# Editing a nanobody against a DUF2004 domain-containing protein

The target was a DUF2004 domain-containing protein from Bacillaceae.

Target sequence: MEEFVEWFVHMMKSKFGVEVQPERIGSESTELYHDEIDEALIPPNHLEKLPDPLLFQTLIYIDEEENEWIAGIVINEFSKEWLYIVWLKNGEAVSYSFLD

Starting nanobody, numbered sequentially along the chain: QVQLVESGGALVQPGGSLRLSCAASGRTVRSLDMRWYRQAPGKEREWVAYILAGVDYTLYEDSVKGRFTISRDDARNTVYLQMNSLKPEDTAVYYCAAELPFASPEKAYWGQGTQVTVSS

Computed backbone of the complex, before any changes:
């Protein structure tokens, strides 16, 4: 069980009150260039502070009510530092934060 | 950066079956939201089936539910649409589409399409 999955389980419970089954969490790494990103999720003035391409660790879960939960963590490829986190519920951003 | 190539379209009789393939390159299909669409002559393109990135969650348009099955083969980097109990109204060009999570909707990748004709 990877640190991303453990973090996701904790956050789903603490932030959204949703219990999740760790074995049903999808976890994938993807790259997105700045010109591919949905600007509603990362505004341009924040985006300019992030690497290009963005390296996302993406966590995906379908809850018992069939809501789609997606967490995206932008990670510095070399330092492994977490730079930005966005949460989507059913395709809509419900939380995001910059990290130092 | 993602290229999609559909295949498997054919002429079949009503009640027949076909399996369409969507071979992807450039990215792993498991990291993509993969969809099938279809477009009949003179009609708007319509969504048919969806398989979510990273998990085995699927959704279907009502008229195909129970007859069509979308699936993913990570080893072949390919998405399939198994079509059973085909009807004349299933006649269309079928398109595979891929989207990256967090990407703008306009940045979806599309295949060239494969023709399915259901006729006696």
């Amino acid at each position: 069980m990877e640190e991303f999955v453990e973090w996701f389980v904790h956050m789903m419970k603490s932030k959204f009150g949703v219990e999740v089954q760790p074995e049903r969490i999808g976890s994938e790494s993807t790259e997105l260039y700045h010109d591919e990103i949905d600007e509603a999720l990362i505004p341009p003035n924040h985006l300019e502070k992030l690497p290009d391409p963005l390296l996302f660790q993406t966590l995906i879960y379908i809850d018992e009510e069939e809501n789609e939960w997606i967490a995206g963590i932008v990670i510095n490829e070399f330092s492994k530092e977490w730079l930005y986190i966005v949460w989507l519920k059913n395709g809509e951003a419900v939380s995001y934060s910059f990290l130092d | 950066q993602v290229q999609l190539v559909e295949s498997g379209g054919a002429l079949v009789q009503p009640g027949g079956s076909l399996r369409l393939s969507c071979a992807a390159s450039g990215r792993t299909v498991r990291s993509l939201d993969m969809r099938w669409y279809r477009q009949a002559p003179g009609k708007e393109r319509e969504w048919v089936a969806y398989i979510l990135a990273g998990v085995d969650y699927t959704l279907y348009e009502d008229s195909v539910k129970g007859r069509f099955t979308i699936s993913r083969d990570d080893a072949r980097n390919t998405v399939y649409l198994q079509m059973n109990s085909l009807k004349p109204e299933d006649t269309a060009v079928y398109y595979c589409a891929a989207e990256l999570p967090f990407a703008s909707p306009e940045k979806a990748y599309w295949g060239q399409g494969t023709q399915v004709t259901v006729s006696s």

All structures and binding effects were computed rather than measured, and could be mistaken.

## Trial 1: S104Y and P105N

For S104Y and P105N, the predicted change in binding was a large decrease. In the binder's CDR3 loop, S104 had made a backbone hydrogen bond with target E36, while P105 had grazed target D38. The edited nanobody could not be placed reliably on the target, so no new contacts were available to explain the loss. The starting design remained the template, the best design so far and the basis for further edits.

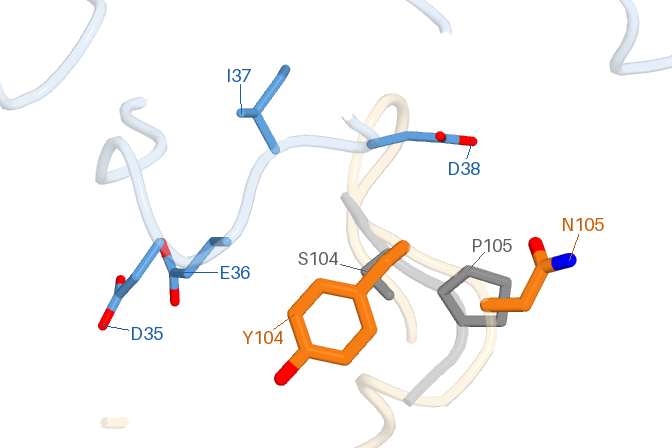
S104Y and P105N near target D35, E36, I37 and D38, with old side chains gray, new ones orange and target residues blue. The close-ups each come from a single predicted structure, whose polar contacts are dashed; a bond that most other predictions lack is treated as absent in the text.

## Trial 2: L52N and L100E

L52N and L100E likely disfavored complex formation, as modelled. L52 in CDR2 had rested against target I60, I62 and E68, whereas asparagine offered only a hydrogen bond to E68. In CDR3, E100 kept leucine's contact with target L32 and bonded to target T30. Despite new packing elsewhere, binder R27 and R30 lost their bonds to target E31 and E28. The new polar contacts apparently could not repay these losses, and the pair was dropped.

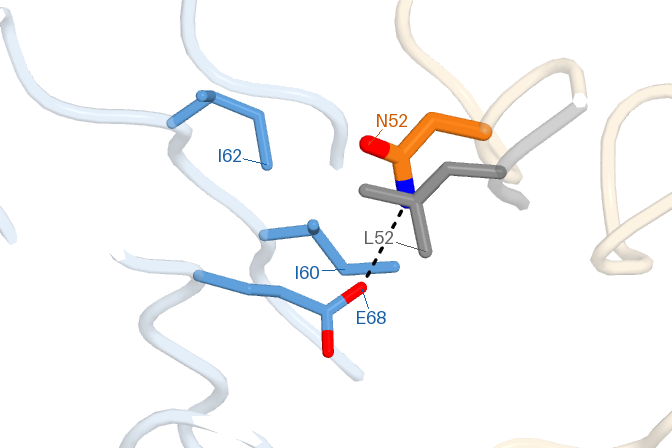
L52N beside target I60, I62 and E68.

## Trial 3: L100H and F102V

In terms of predicted binding, L100H with F102V was a step backward from the template. F102 in CDR3 had filled a largely hydrophobic pocket formed by target L41, F56, T58, I70, G72, V86 and L88. Valine preserved the backbone hydrogen bond to target D38 but packed only against F56. H100 added contact with target T30, and binder Y50 lost its bond to target E68. An underfilled pocket was a plausible cause, though the edits were not separated. Neither was kept.

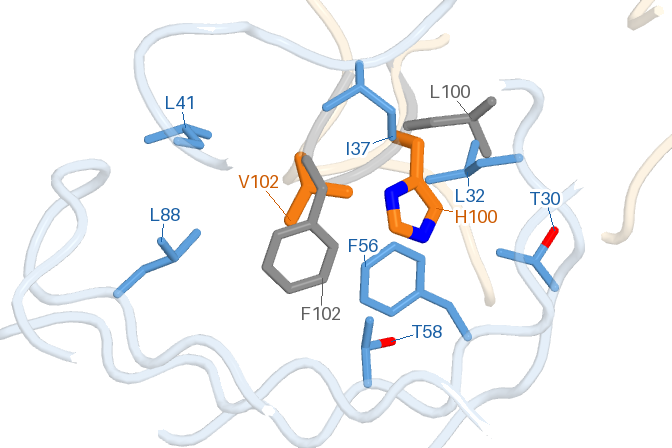
F102V and L100H with target T30, L32, L41, F56, T58 and L88.

## Trial 4: S31N and G54L

With S31N and G54L, computed binding increased. Both original residues had only brushed the target. N31 in CDR1 now lay against target T30, and L54 in CDR2 spread across the strand residues G26, S27, E28, T58 and I60 of the target. Leucine probably buried a surface that glycine, lacking a side chain, had left open. Although binder R30 stopped packing against target E28, both edits entered the template.

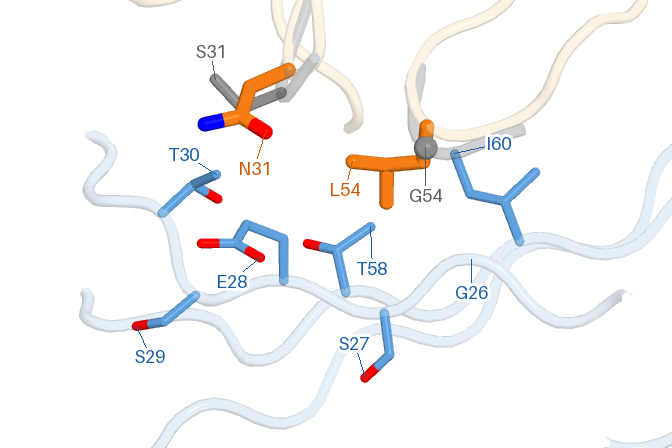
G54L and S31N with target G26 through T30, T58 and I60.

## Trial 5: A53L and F102Y

A53L and F102Y were predicted to disfavor complex formation. A53 in CDR2 had skimmed target I60, and leucine found no lasting contact. Y102 retained most of the pocket and hydrogen-bonded to target T58, but lost target L41. Binder N31 and L54 also parted from target T30 and T58, respectively. Either the added hydroxyl or the bulk at position 53 may have disturbed the fit. The template was unchanged.

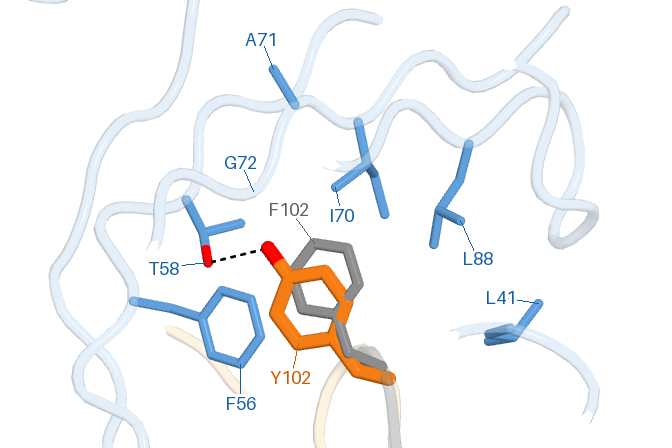
F102Y among target L41, F56, T58, I70, G72 and L88.

## Trial 6: L54V and S104P

In modelled binding, L54V with S104P fell behind the template. The shorter valine kept most of leucine's partners but no longer reached target T58. Proline, which has no backbone amide hydrogen, exchanged serine's bond with target E36 for packing against target D38. Binder L100 lost target L32, and binder Y109 lost its bond to E36. The cost could not be assigned to either edit, and the pair was set aside.

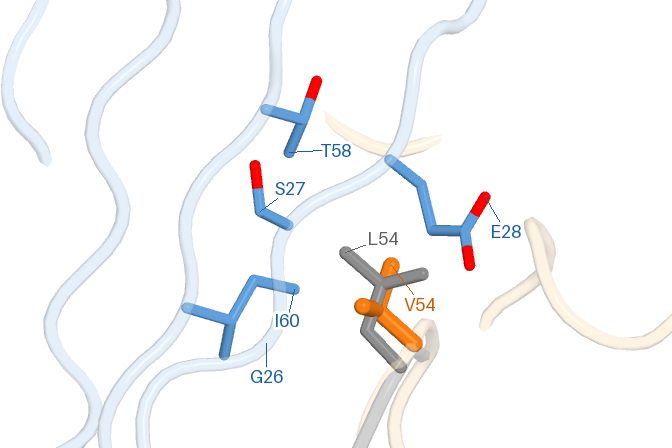
L54V against target G26, S27, E28, T58 and I60.

## Trial 7: Y50R

The predicted effect of Y50R was an increase in binding. Tyrosine at this CDR2 position had hydrogen-bonded to target E68, and arginine formed a salt bridge with the same residue. With no other contact changes noted, the gain probably came from meeting an acidic side chain with a full positive charge. R50 joined the template.

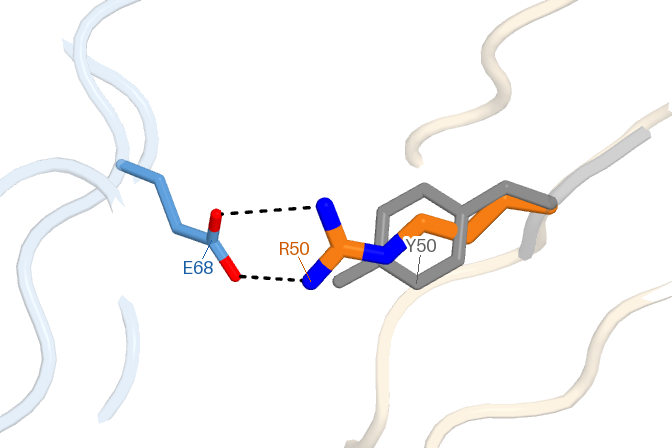
Y50R beside target E68.

## Trial 8: K107Y

K107Y likely made complex formation less favorable, according to the prediction. K107 in CDR3 had bonded to the backbone of target D35 and leaned on target E36. Tyrosine did both and added packing against D35, but binder R27 lost a salt bridge to E36, and binder F102 lost target L41 and T58. These losses, along with removing a positive charge beside acidic residues, may have outweighed the extra contact. Lysine stayed.

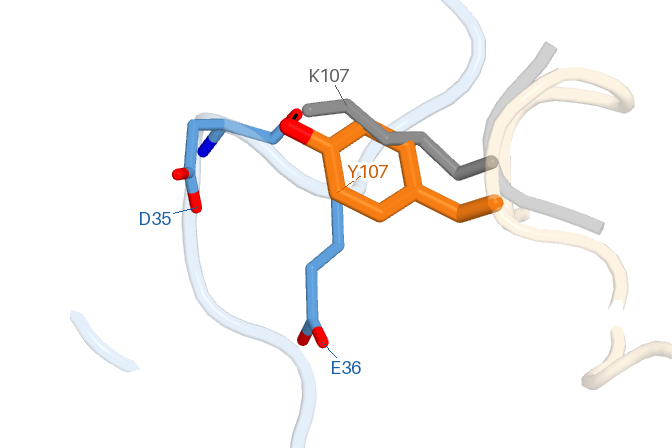
K107Y beside target D35 and E36.

## Trial 9: F102I

For expected binding, F102I was a large step backward from the template. Isoleucine held the backbone bond to target D38 and touched target I42, F56 and I70, but gave up the rest of the pocket, including G72, V86 and L88. Binder R27, N31 and L54 also lost contacts. This single edit suggested that hydrophobicity was insufficient without the reach and flat shape of the ring. F102 was retained.

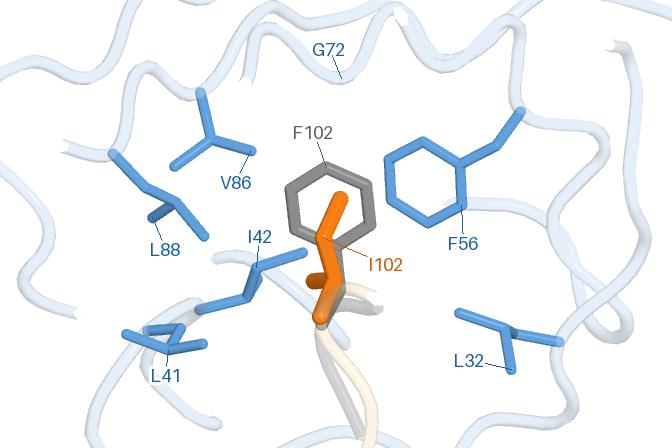
F102I among target L41, I42, F56, G72, V86 and L88.

## Trial 10: R50Y and F102G

For R50Y and F102G, the computed change in binding was a steep decrease. The first edit removed the charge that had paired with target E68, and the second removed the pocket-filling side chain altogether. No dependable bound structure emerged, so the explanation rested on earlier trials, which had favored both R50 and F102. Both edits were discarded.

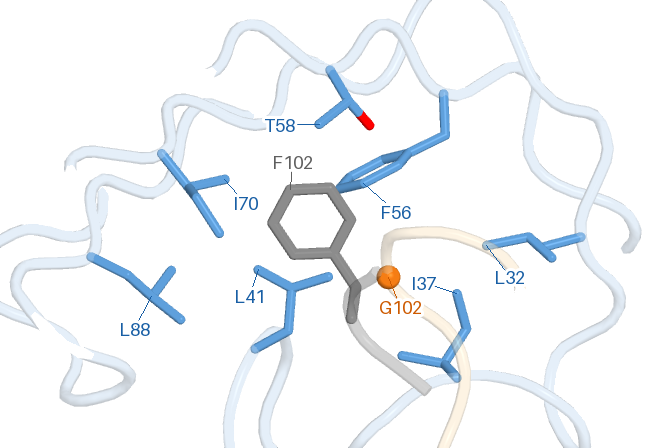
F102G with target L32, I37, L41, F56, T58, I70 and L88.

## Trial 11: A103N

A103N was expected to hinder complex formation. At this CDR3 position, alanine and asparagine alike made only glancing contact with target L32, E36, I37 and D38. The contacts did not explain the result, and the template kept alanine.

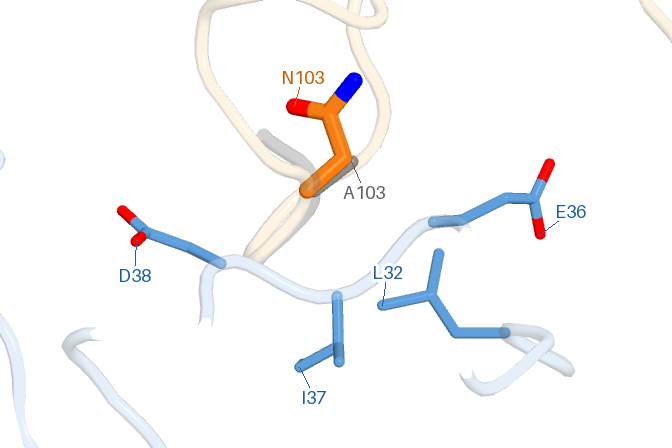
A103N near target L32, E36, I37 and D38.

## Trial 12: L52H and K107N

In predicted binding, L52H with K107N lost ground to the template. Histidine gained a hydrogen bond to target E68 but surrendered leucine's packing against target I62. N107 bonded to the backbone of target E36, replacing lysine's bond to target D35 and its packing on E36. Reduced hydrophobic contact and the missing positive charge could each have contributed. Neither edit was carried forward.

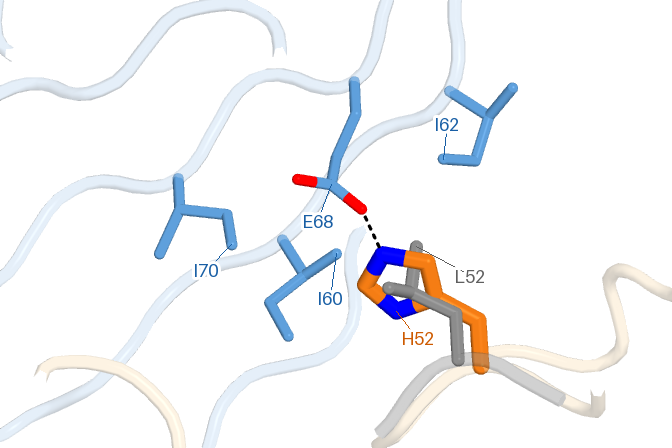
L52H beside target I60, I62, E68 and I70.

## Trial 13: A53W and V55Y

A53W and V55Y produced a large decrease in modelled binding. In CDR2, W53 packed against target T58 and I60, where alanine had hardly reached I60. Y55 left valine's partner, I60, for target R24 and I62, bonding to the R24 backbone. Binder L54, between them, lost T58. The large rings may have crowded the loop, although the contacts alone did not account for so great a loss. The template stood.

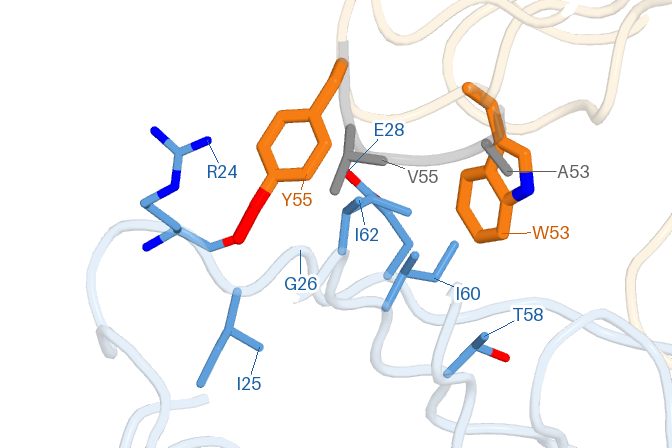
V55Y and A53W with target R24, G26, E28, T58, I60 and I62.

## Trial 14: P101V and F102V

P101V and F102V were predicted to disfavor complex formation strongly. V101 in CDR3 extended proline's contact with target T58 to target I60 and I70. V102 touched target I37, L41 and F56 but missed much of the pocket, and binder N31, L54 and K107 each lost contact. Extra packing next door apparently could not replace the ring, and removing proline may also have loosened the loop. The pair was dropped.

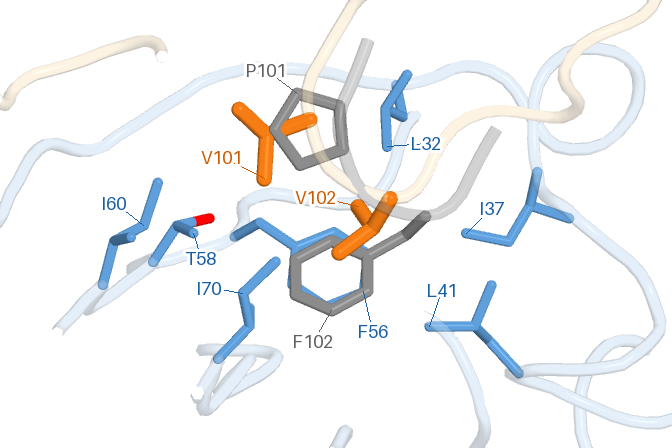
F102V and P101V among target I37, L41, F56, T58, I60 and I70.

## Trial 15: F102Q

In terms of computed binding, F102Q fell far below the template. Glutamine kept the backbone bond to target D38, lay against target L41 and F56, and hydrogen-bonded to target T58. It lost the pocket wall formed by I70, A71, G72, V86 and L88. A polar amide seemed a poor substitute for a ring in such nonpolar surroundings, and phenylalanine remained.

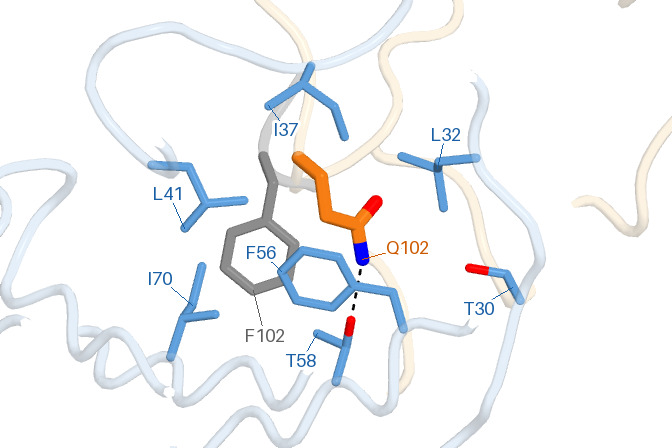
F102Q among target L32, I37, L41, F56, T58 and I70.

## Trial 16: L52F and S104P

For L52F and S104P, the predicted change in binding was an increase. F52 met the same target residues as leucine, I62 and E68, perhaps covering them more fully. P104 kept contact with target D38, while the bonds from binder S104 and Y109 to target E36 disappeared. S104P had also been part of the unfavorable pair in trial 6, so its own effect remained uncertain. Both edits entered the template.

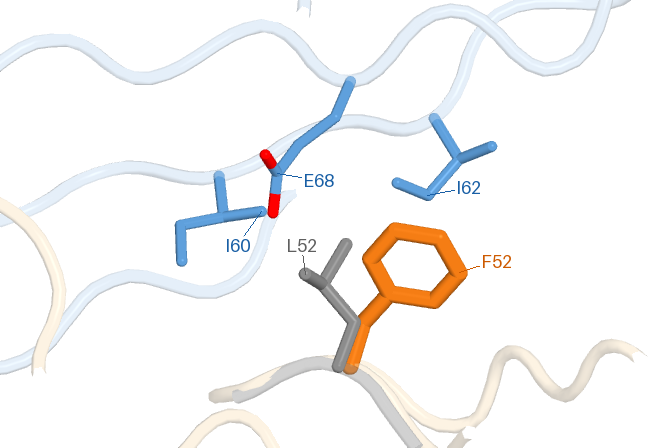
L52F beside target I60, I62 and E68.

## Trial 17: L54G

L54G likely worked against complex formation, as computed. Leucine's packing against target G26, E28, T58 and I60 dwindled to faint contact, and binder L100 lost target L32. Binder R30 gained packing and a salt bridge with E28, apparently too little to compensate. By reversing one edit from trial 4, this trial supported a contribution from L54 itself. Leucine was kept.

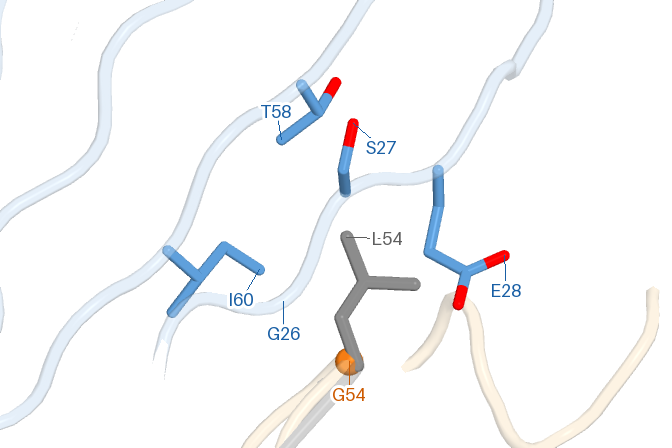
L54G against target G26, S27, E28, T58 and I60.

## Trial 18: R27Y and F52H

In expected binding, R27Y with F52H was a large step back from the template. Y27 in CDR1 kept the hydrogen bond to the backbone of target E31 but lost arginine's salt bridge to target E36. H52 touched target I60 and bonded to target E68, yet lost target I62, as in trial 12. Either loss could have mattered, and neither edit was adopted.

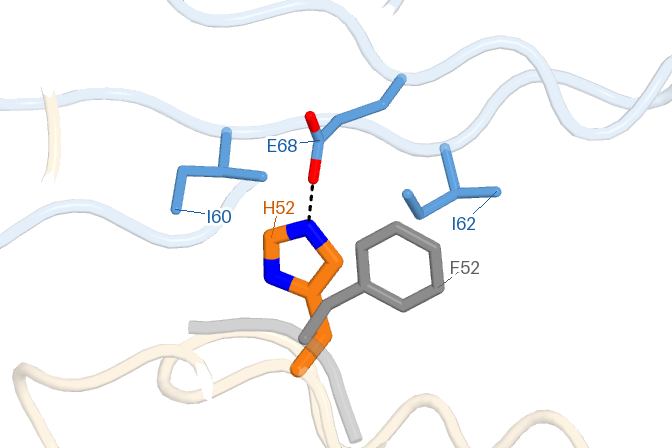
F52H beside target I60, I62 and E68.

## The final design

The best design was the template from trial 16, carrying S31N, Y50R, L52F, G54L and S104P. It was predicted to bind far better than the starting nanobody, with a confidently modelled interface.

Final sequence: QVQLVESGGALVQPGGSLRLSCAASGRTVRNLDMRWYRQAPGKEREWVARIFALVDYTLYEDSVKGRFTISRDDARNTVYLQMNSLKPEDTAVYYCAAELPFAPPEKAYWGQGTQVTVSS

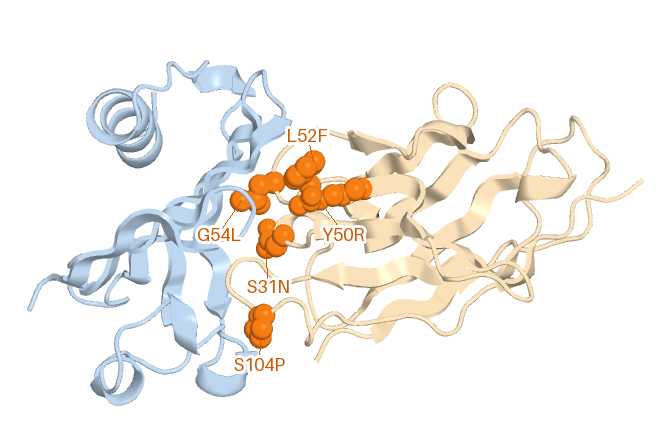
The whole final complex, with the target pale blue, the binder pale orange and side chains that differ from the start as orange spheres.

## What this target wants from a binder

The predictions most consistently favored phenylalanine at binder position 102, filling the target pocket around F56, I70, V86 and L88. Isoleucine and glutamine each did far worse alone, and no pair that replaced the phenylalanine improved on its template. CDR2 supplied further hydrophobic contact, with leucine at 54 reaching target T58 and I60, and phenylalanine at 52 covering target I62, although position 52 was only ever edited in pairs.

Around these patches, the predictions favored positive side chains facing the target's acidic residues: binder R50 at target E68, binder K107 near target D35 and E36, and, less certainly, binder R27 at E36. Binder N31 and P104 belonged to the best design, but their separate value was not established.

The predictions argued against smaller or more polar residues at 102, glycine at 54 and asparagine at 103. Paired edits also cautioned against polar residues at 52 and added bulk at 53 and 55. Designs that gained a hydrogen bond while giving up established hydrophobic packing repeatedly fared worse in predicted binding.